The target is the Winged helix DNA-binding domain-containing protein from Acidobacteriota bacterium.

Target sequence: MLIVLQTGSGLFVDFDRHLTSSARLSIVAALVNNDRLSFTELKARTGLADGNLHIQTKKLEEHGYLIKTKAPRGGRSVTFFHLSTEGLGAFELHIRKLQRILDARVTLPMPVSRVEYQDASRVW

Starting nanobody, numbered sequentially rather than by an antibody scheme: QVQLQESGGGLVQPGGSLRLSCAASGSVSSIRAVGWYRQPPGKQREWVATIRDNGSTVYADSVKGRFAISRDNAKNTVYLQMNDLKPEDTAVYYCNAVTRDSNSWGQGTQVTVSS

The structures and binding effects described here are all computed predictions, not measurements.

The first round changes the binder's R to F at position 32, in the CDR1 loop, where the arginine forms a salt bridge with the target's E92. Predicted binding goes up, and the edit is carried forward. F32 lies against the target's helix residues L88 and E92, and the binder shifts so that its Y37 hydrogen-bonds to the backbone of target E86 and its R52 meets target L88. A glutamate has a nonpolar stretch beneath its charged tip, and covering that stretch and the nearby leucine may be worth more than pairing the charge.

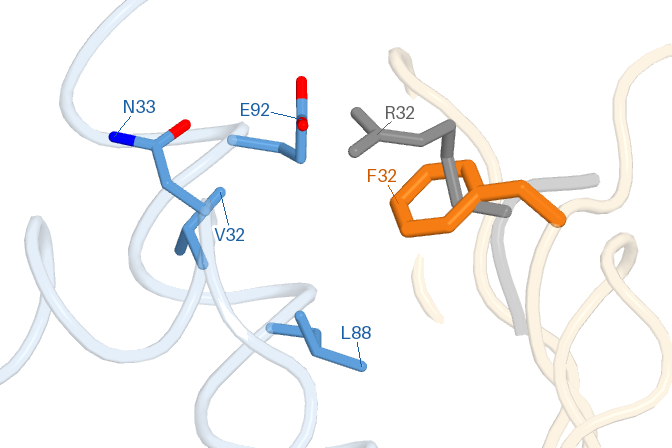
R to F at position 32, with the old side chain in gray, the new one in orange and target residues V32, N33, L88 and E92 in blue. The close-ups each come from a single predicted structure, whose polar contacts are dashed; only those that persist from model to model count as bonds in the text.

Round two makes two edits: F to L at position 32, where the ring rests on target L88 and E92, and T to S at position 99, a CDR3 residue that only grazes E92. Following these edits, the binder is expected to bind more tightly than the best design so far, and both are kept. L32 still leans on E92, and S99 remains marginal. The binder's R52 trades its contact with target L88 for a hydrogen bond to the backbone of target L31, while its D101 loses a salt bridge to target R96. Leucine may fit the helix more comfortably, but the gain cannot be assigned to either edit alone.

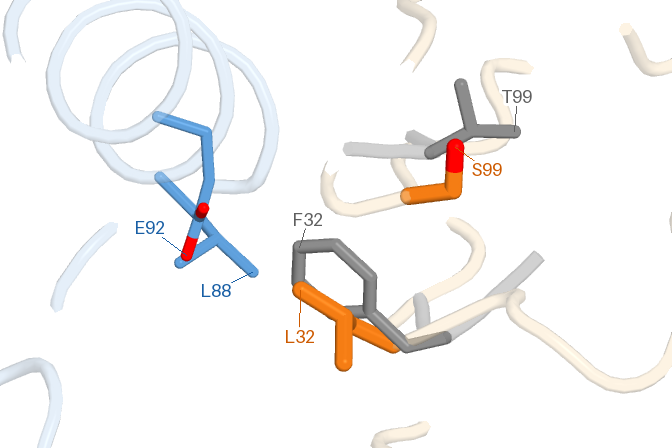
F to L at position 32 and T to S at position 99, with target L88 and E92.

Round three changes D to Y at position 101 in CDR3, where the aspartate now just brushes target R96. The predicted consequence is that binding worsens sharply, so D101 stays. The variant cannot be placed on the target with confidence, which leaves no new contacts to read. A bulky ring might disturb the loop, but the faint original contact does not explain so large a loss.

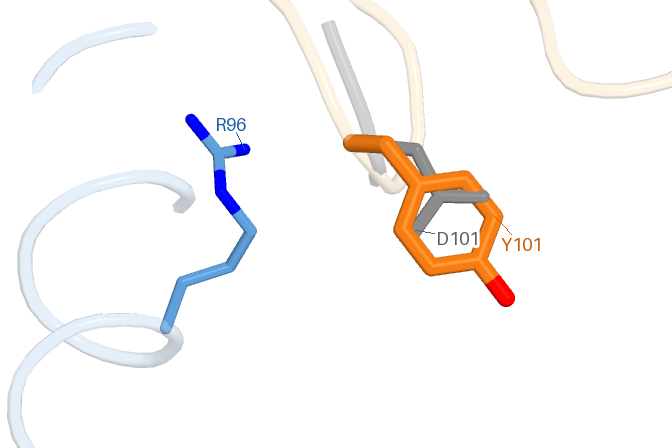
D to Y at position 101, laid onto the earlier design's pose beside target R96.

Round four changes L to R at position 32, putting the starting residue in place of the leucine that sits against target E92. With this edit, the modelled binder holds the target far less firmly, and leucine is retained. The binder docks differently, and R32 finds no lasting partner, not even its former one, E92. Restoring a residue need not restore its interaction. As in the first round, this position appears to prefer a nonpolar side chain.

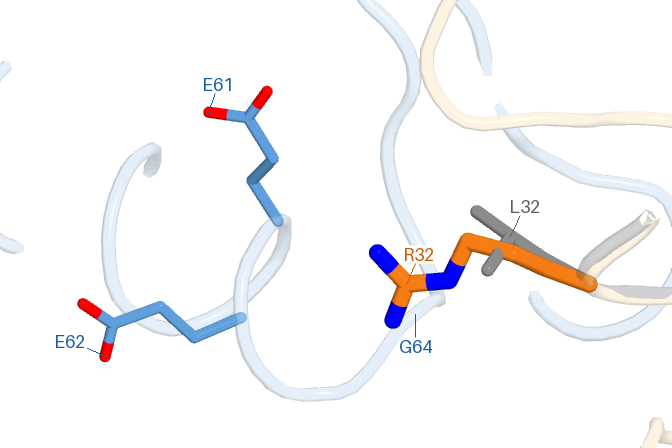
L to R at position 32, with the old binder laid onto the new pose and target E61, E62 and G64 drawn.

Round five pairs R to V at position 52 in CDR2 with N to Y at position 103 in CDR3. R52 hydrogen-bonds to the backbone of target L31 and V32 and lies against target D35 in a salt bridge, whereas N103 hardly reaches target G89. The pair makes predicted binding much weaker and is dropped. No reliable binding arrangement emerges. Valine has neither arginine's charge nor its side-chain hydrogen-bond donors, which makes it the likelier cause, although the tyrosine may contribute.

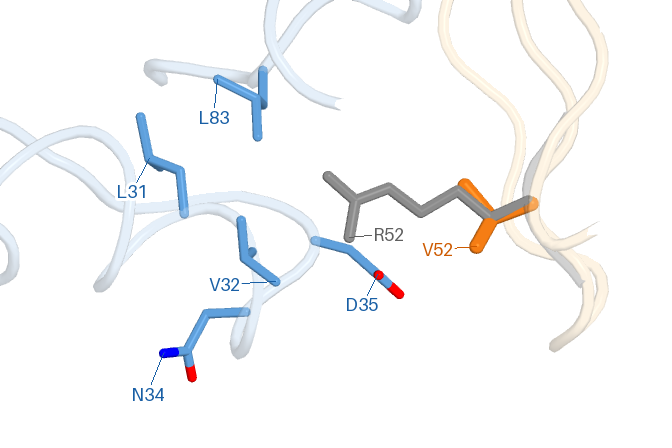
R to V at position 52, laid onto the earlier design's pose among target L31, V32, N34, D35 and L83.

Round six combines V to T at position 34 with R to D at position 52. V34, in CDR1, lightly touches target T85, and R52 holds target D35 and the backbone of L31 and V32. The calculation estimates that these edits greatly diminish binding, and neither is kept. Again the binder's placement is too uncertain to interpret. Aspartate would bring a negative charge toward D35 and offer no donor to the backbone carbonyls, so it is the natural suspect.

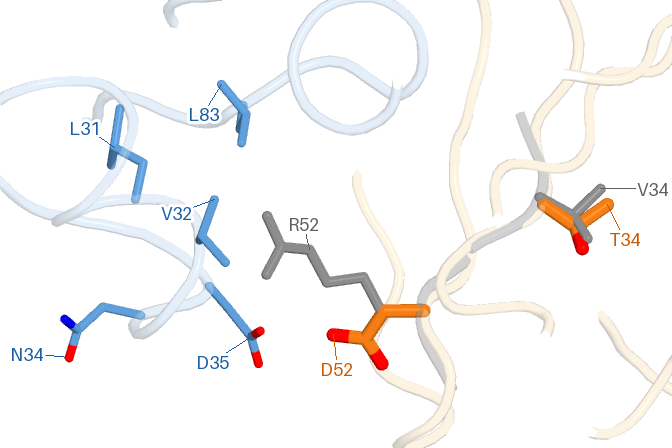
R to D at position 52 and V to T at position 34, laid onto the earlier design's pose with target L31, V32, N34, D35 and L83.

Round seven tries L to R at position 32 together with D to S at position 101. The leucine rests on target E92, and the aspartate skims target R96. Computed binding goes down steeply, leaving the best design so far unchanged. There is no trustworthy complex to inspect. Because R32 alone is already damaging, it could account for the whole loss, and we learn little about serine.

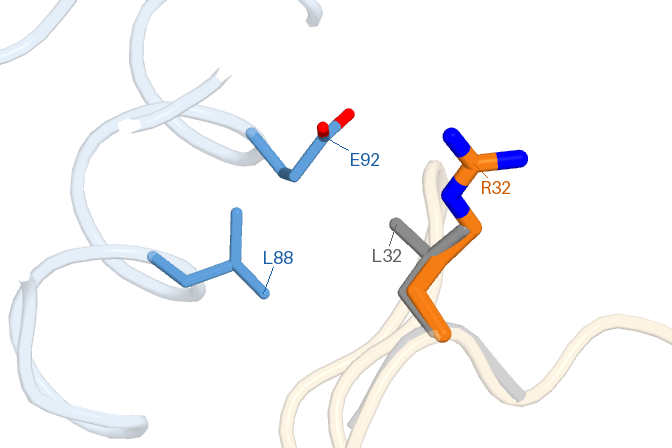
L to R at position 32, laid onto the earlier design's pose next to target L88 and E92.

Round eight changes S to Y at position 56 in CDR2, where serine hydrogen-bonds to target D35. Following this edit, the binder is predicted to bind more tightly, and it becomes the best design so far. Y56 lies against both D35 and the target's strand residue H82, while the binder's R52 stops packing against D35 but keeps its salt bridge. The broad ring probably covers surface that serine cannot reach, more than repaying the lost hydrogen bond.

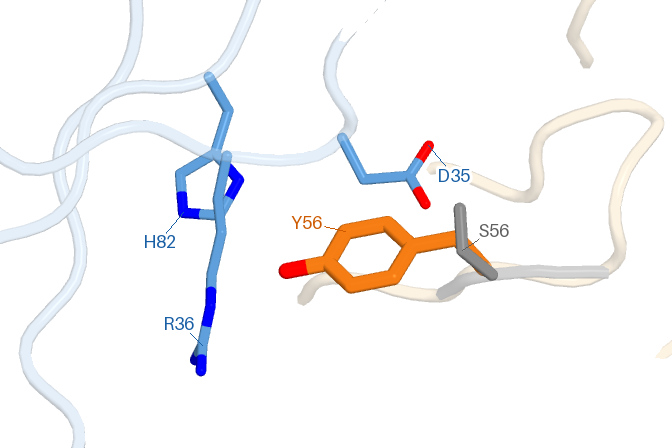
S to Y at position 56, with target D35, R36 and H82.

Round nine brings N to I at position 54 in CDR2 and S to Y at position 99. N54 hydrogen-bonds to target D35, and S99 has only glancing contact with target E92 and R96. As a consequence, modelled binding worsens greatly, and both edits are discarded. I54 scarcely meets D35, and Y99 makes no consistent contact. The binder's Y56 gains hydrogen bonds to target H82 and the D35 backbone, and its D61 gains one to the backbone of target K70. However, its Y37 loses its bonds to the backbone of target T85 and E86, along with its packing on E86. The losses at positions 54 and 37 plausibly outweigh the gains, though the two edits cannot be separated.

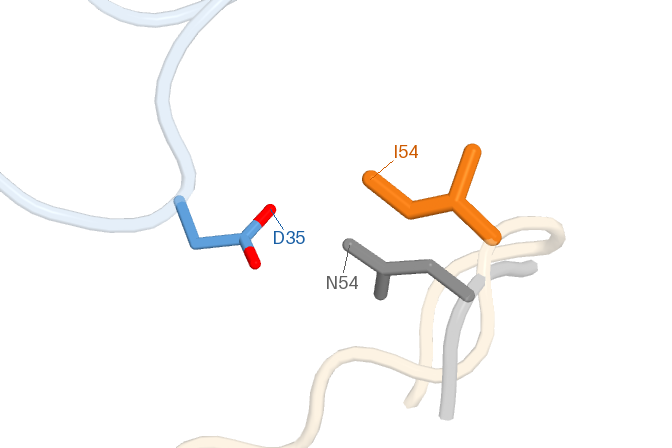
N to I at position 54, beside target D35.

Round ten changes Y to R at position 56, replacing the ring that spans target D35 and H82. With this edit, the binder is expected to hold the target much less firmly, so tyrosine stays. R56 lies against D35 and forms a salt bridge with it, but leaves H82. Although binder D61 again bonds to the target's K70 backbone, binder R52 loses its salt bridge to D35 and its bond to the L31 backbone, and binder N54 lets go of D35. The new arginine seems to compete for an aspartate that already has partners, so an attractive charge pair can displace more than it adds.

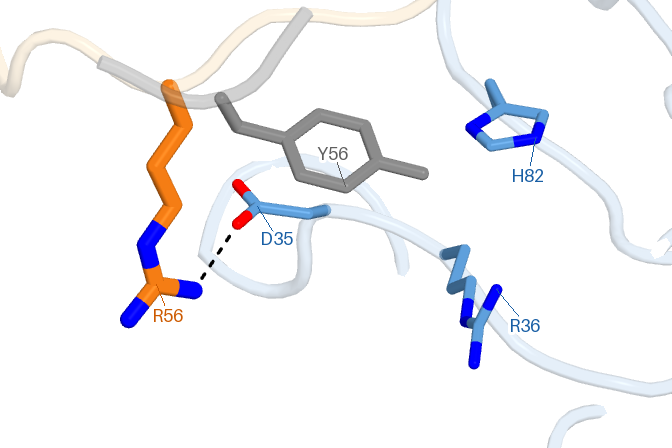
Y to R at position 56, with target D35, R36 and H82.

Round eleven makes V to T at position 34 on its own, at a residue that only grazes target T85. The edit makes predicted binding essentially no different, and valine remains. T34 touches T85 just as lightly, probably because the two side chains are so alike in size and branching. This strengthens the inference that D52 drives the loss in round six.

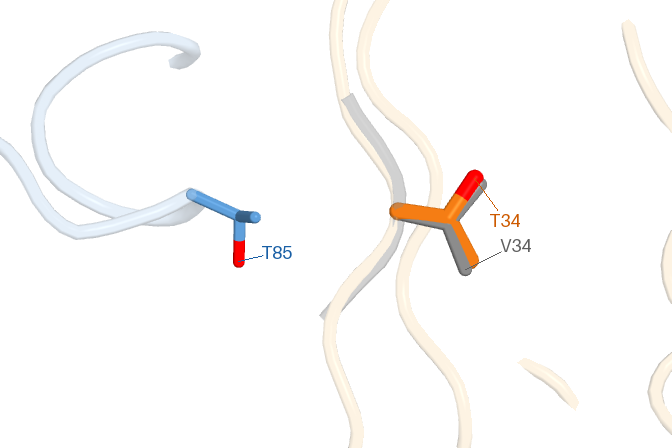
V to T at position 34, beside target T85.

Round twelve changes D to T at position 101, where aspartate makes slight contact with target R96. The calculation estimates that binding hardly changes, and the edit is not adopted. T101 is equally peripheral to R96. A negative charge therefore seems dispensable here, suggesting that the trouble with tyrosine in round three lies in its size or shape.

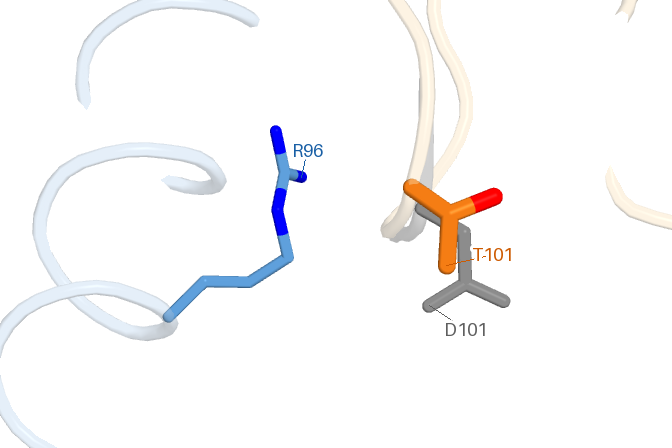
D to T at position 101, beside target R96.

Round thirteen joins L to G at position 32 with N to D at position 103. In the best design so far, L32 nestles against target L88 and E92, and N103 brushes target G89. Predicted binding goes down a long way, and the pair is set aside. G32 has no stable contact, D103 still only brushes G89, and binder R52 regains packing on target D35. Removing the nonpolar side chain, and perhaps loosening CDR1, is the simplest explanation, but the added charge at position 103 could also matter.

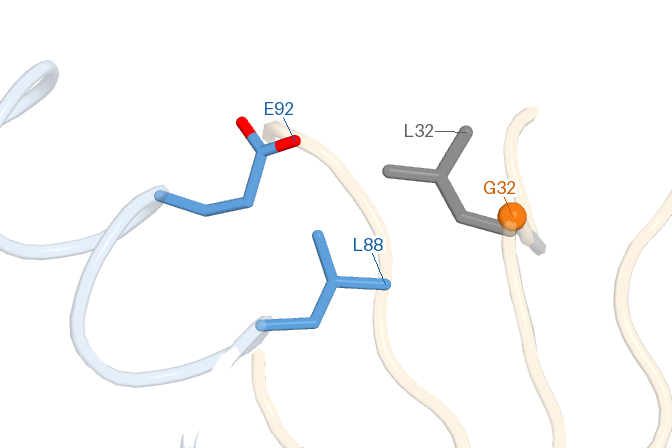
L to G at position 32, with target L88 and E92.

Round fourteen makes R to N at position 52 and Y to S at position 56. R52 now bonds to the backbone of target L31, V32 and N34 and pairs with D35, while Y56 covers target D35 and H82. Following these edits, the binder is modelled to bind far less tightly, and neither is carried forward. N52 hardly reaches D35, and S56 recovers its hydrogen bond to D35 as binder N54 loses its own. Binder D61 picks up contacts with target T69 and the K70 backbone. Both edits probably hurt, since serine undoes the gain of round eight and asparagine lacks arginine's reach and charge.

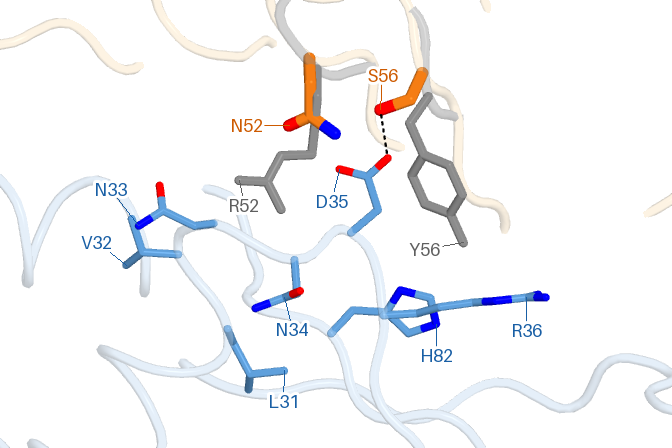
R to N at position 52 and Y to S at position 56, with target L31, V32, N33, N34, D35, R36 and H82.

Round fifteen changes V to L at position 34, the valine that lightly touches target T85. The computed consequence is that binding worsens severely, so valine stays. L34 makes no better contact with T85, and binder Y37 loses its hydrogen bond to the T85 backbone. Since threonine is tolerated, the larger, differently branched leucine may be nudging its neighbours out of place. A residue can have tight size limits even when it hardly meets the target.

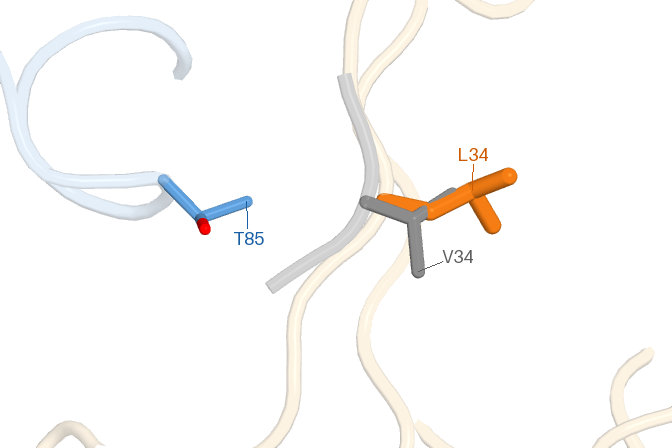
V to L at position 34, beside target T85.

Round sixteen changes R to Y at position 100 in CDR3, a residue whose backbone hydrogen-bonds to target R96. With this edit, the binder is predicted to hold the target far less firmly, and arginine is retained. Y100 keeps the backbone bond and adds packing on target E92, but binder Y37 again loses its bond to the backbone of target T85. The ring may alter how the binder sits, although these modest contact changes do not fully explain the size of the loss.

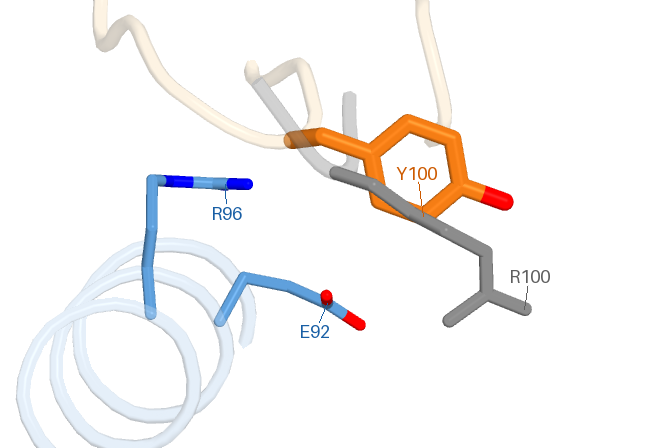
R to Y at position 100, with target E92 and R96.

The best design overall is the one from round eight, which differs from the start by R to L at position 32, S to Y at position 56 and T to S at position 99. Its predicted binding is far better than that of the starting nanobody, and its interface is modelled with confidence.

Final sequence: QVQLQESGGGLVQPGGSLRLSCAASGSVSSILAVGWYRQPPGKQREWVATIRDNGYTVYADSVKGRFAISRDNAKNTVYLQMNDLKPEDTAVYYCNAVSRDSNSWGQGTQVTVSS

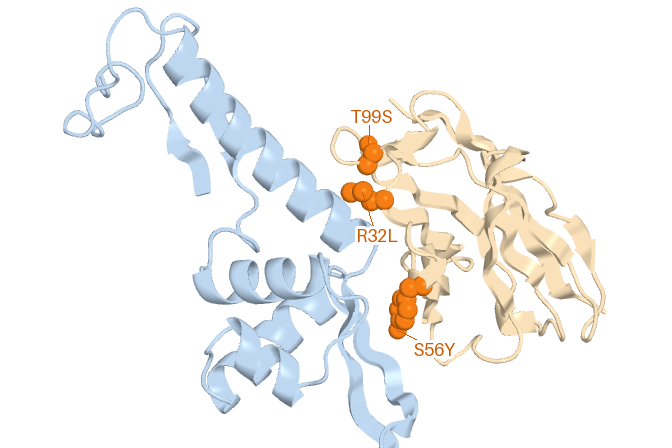
The whole final complex, with the target in pale blue, the binder in pale orange and the side chains that differ from the start as orange spheres.

Against this target, the predictions favor a CDR2 that surrounds D35 with complementary partners. Arginine at position 52 pairs with its charge and bonds to the nearby target backbone, asparagine at position 54 adds a hydrogen bond, and tyrosine at position 56 spans D35 and H82. Along the target's helix, they favor a nonpolar side chain such as leucine at position 32 against L88 and E92, and a framework Y37 that stays bonded to T85 and E86. The binder's T50, N96, V98, R45 and W105 also engage that helix, while its W47, V58 and K64 meet the target's strands, though none of these, nor Y37, is tested by an edit.

Valine or threonine suits position 34, aspartate or threonine suits position 101, and a small residue is the safer choice at position 99. The predictions argue against arginine at position 32 or 56, leucine at position 34 and tyrosine at position 100 or 101. On the weaker evidence of paired edits, they also disfavor replacing R52 or N54, glycine at position 32 and tyrosine at position 99.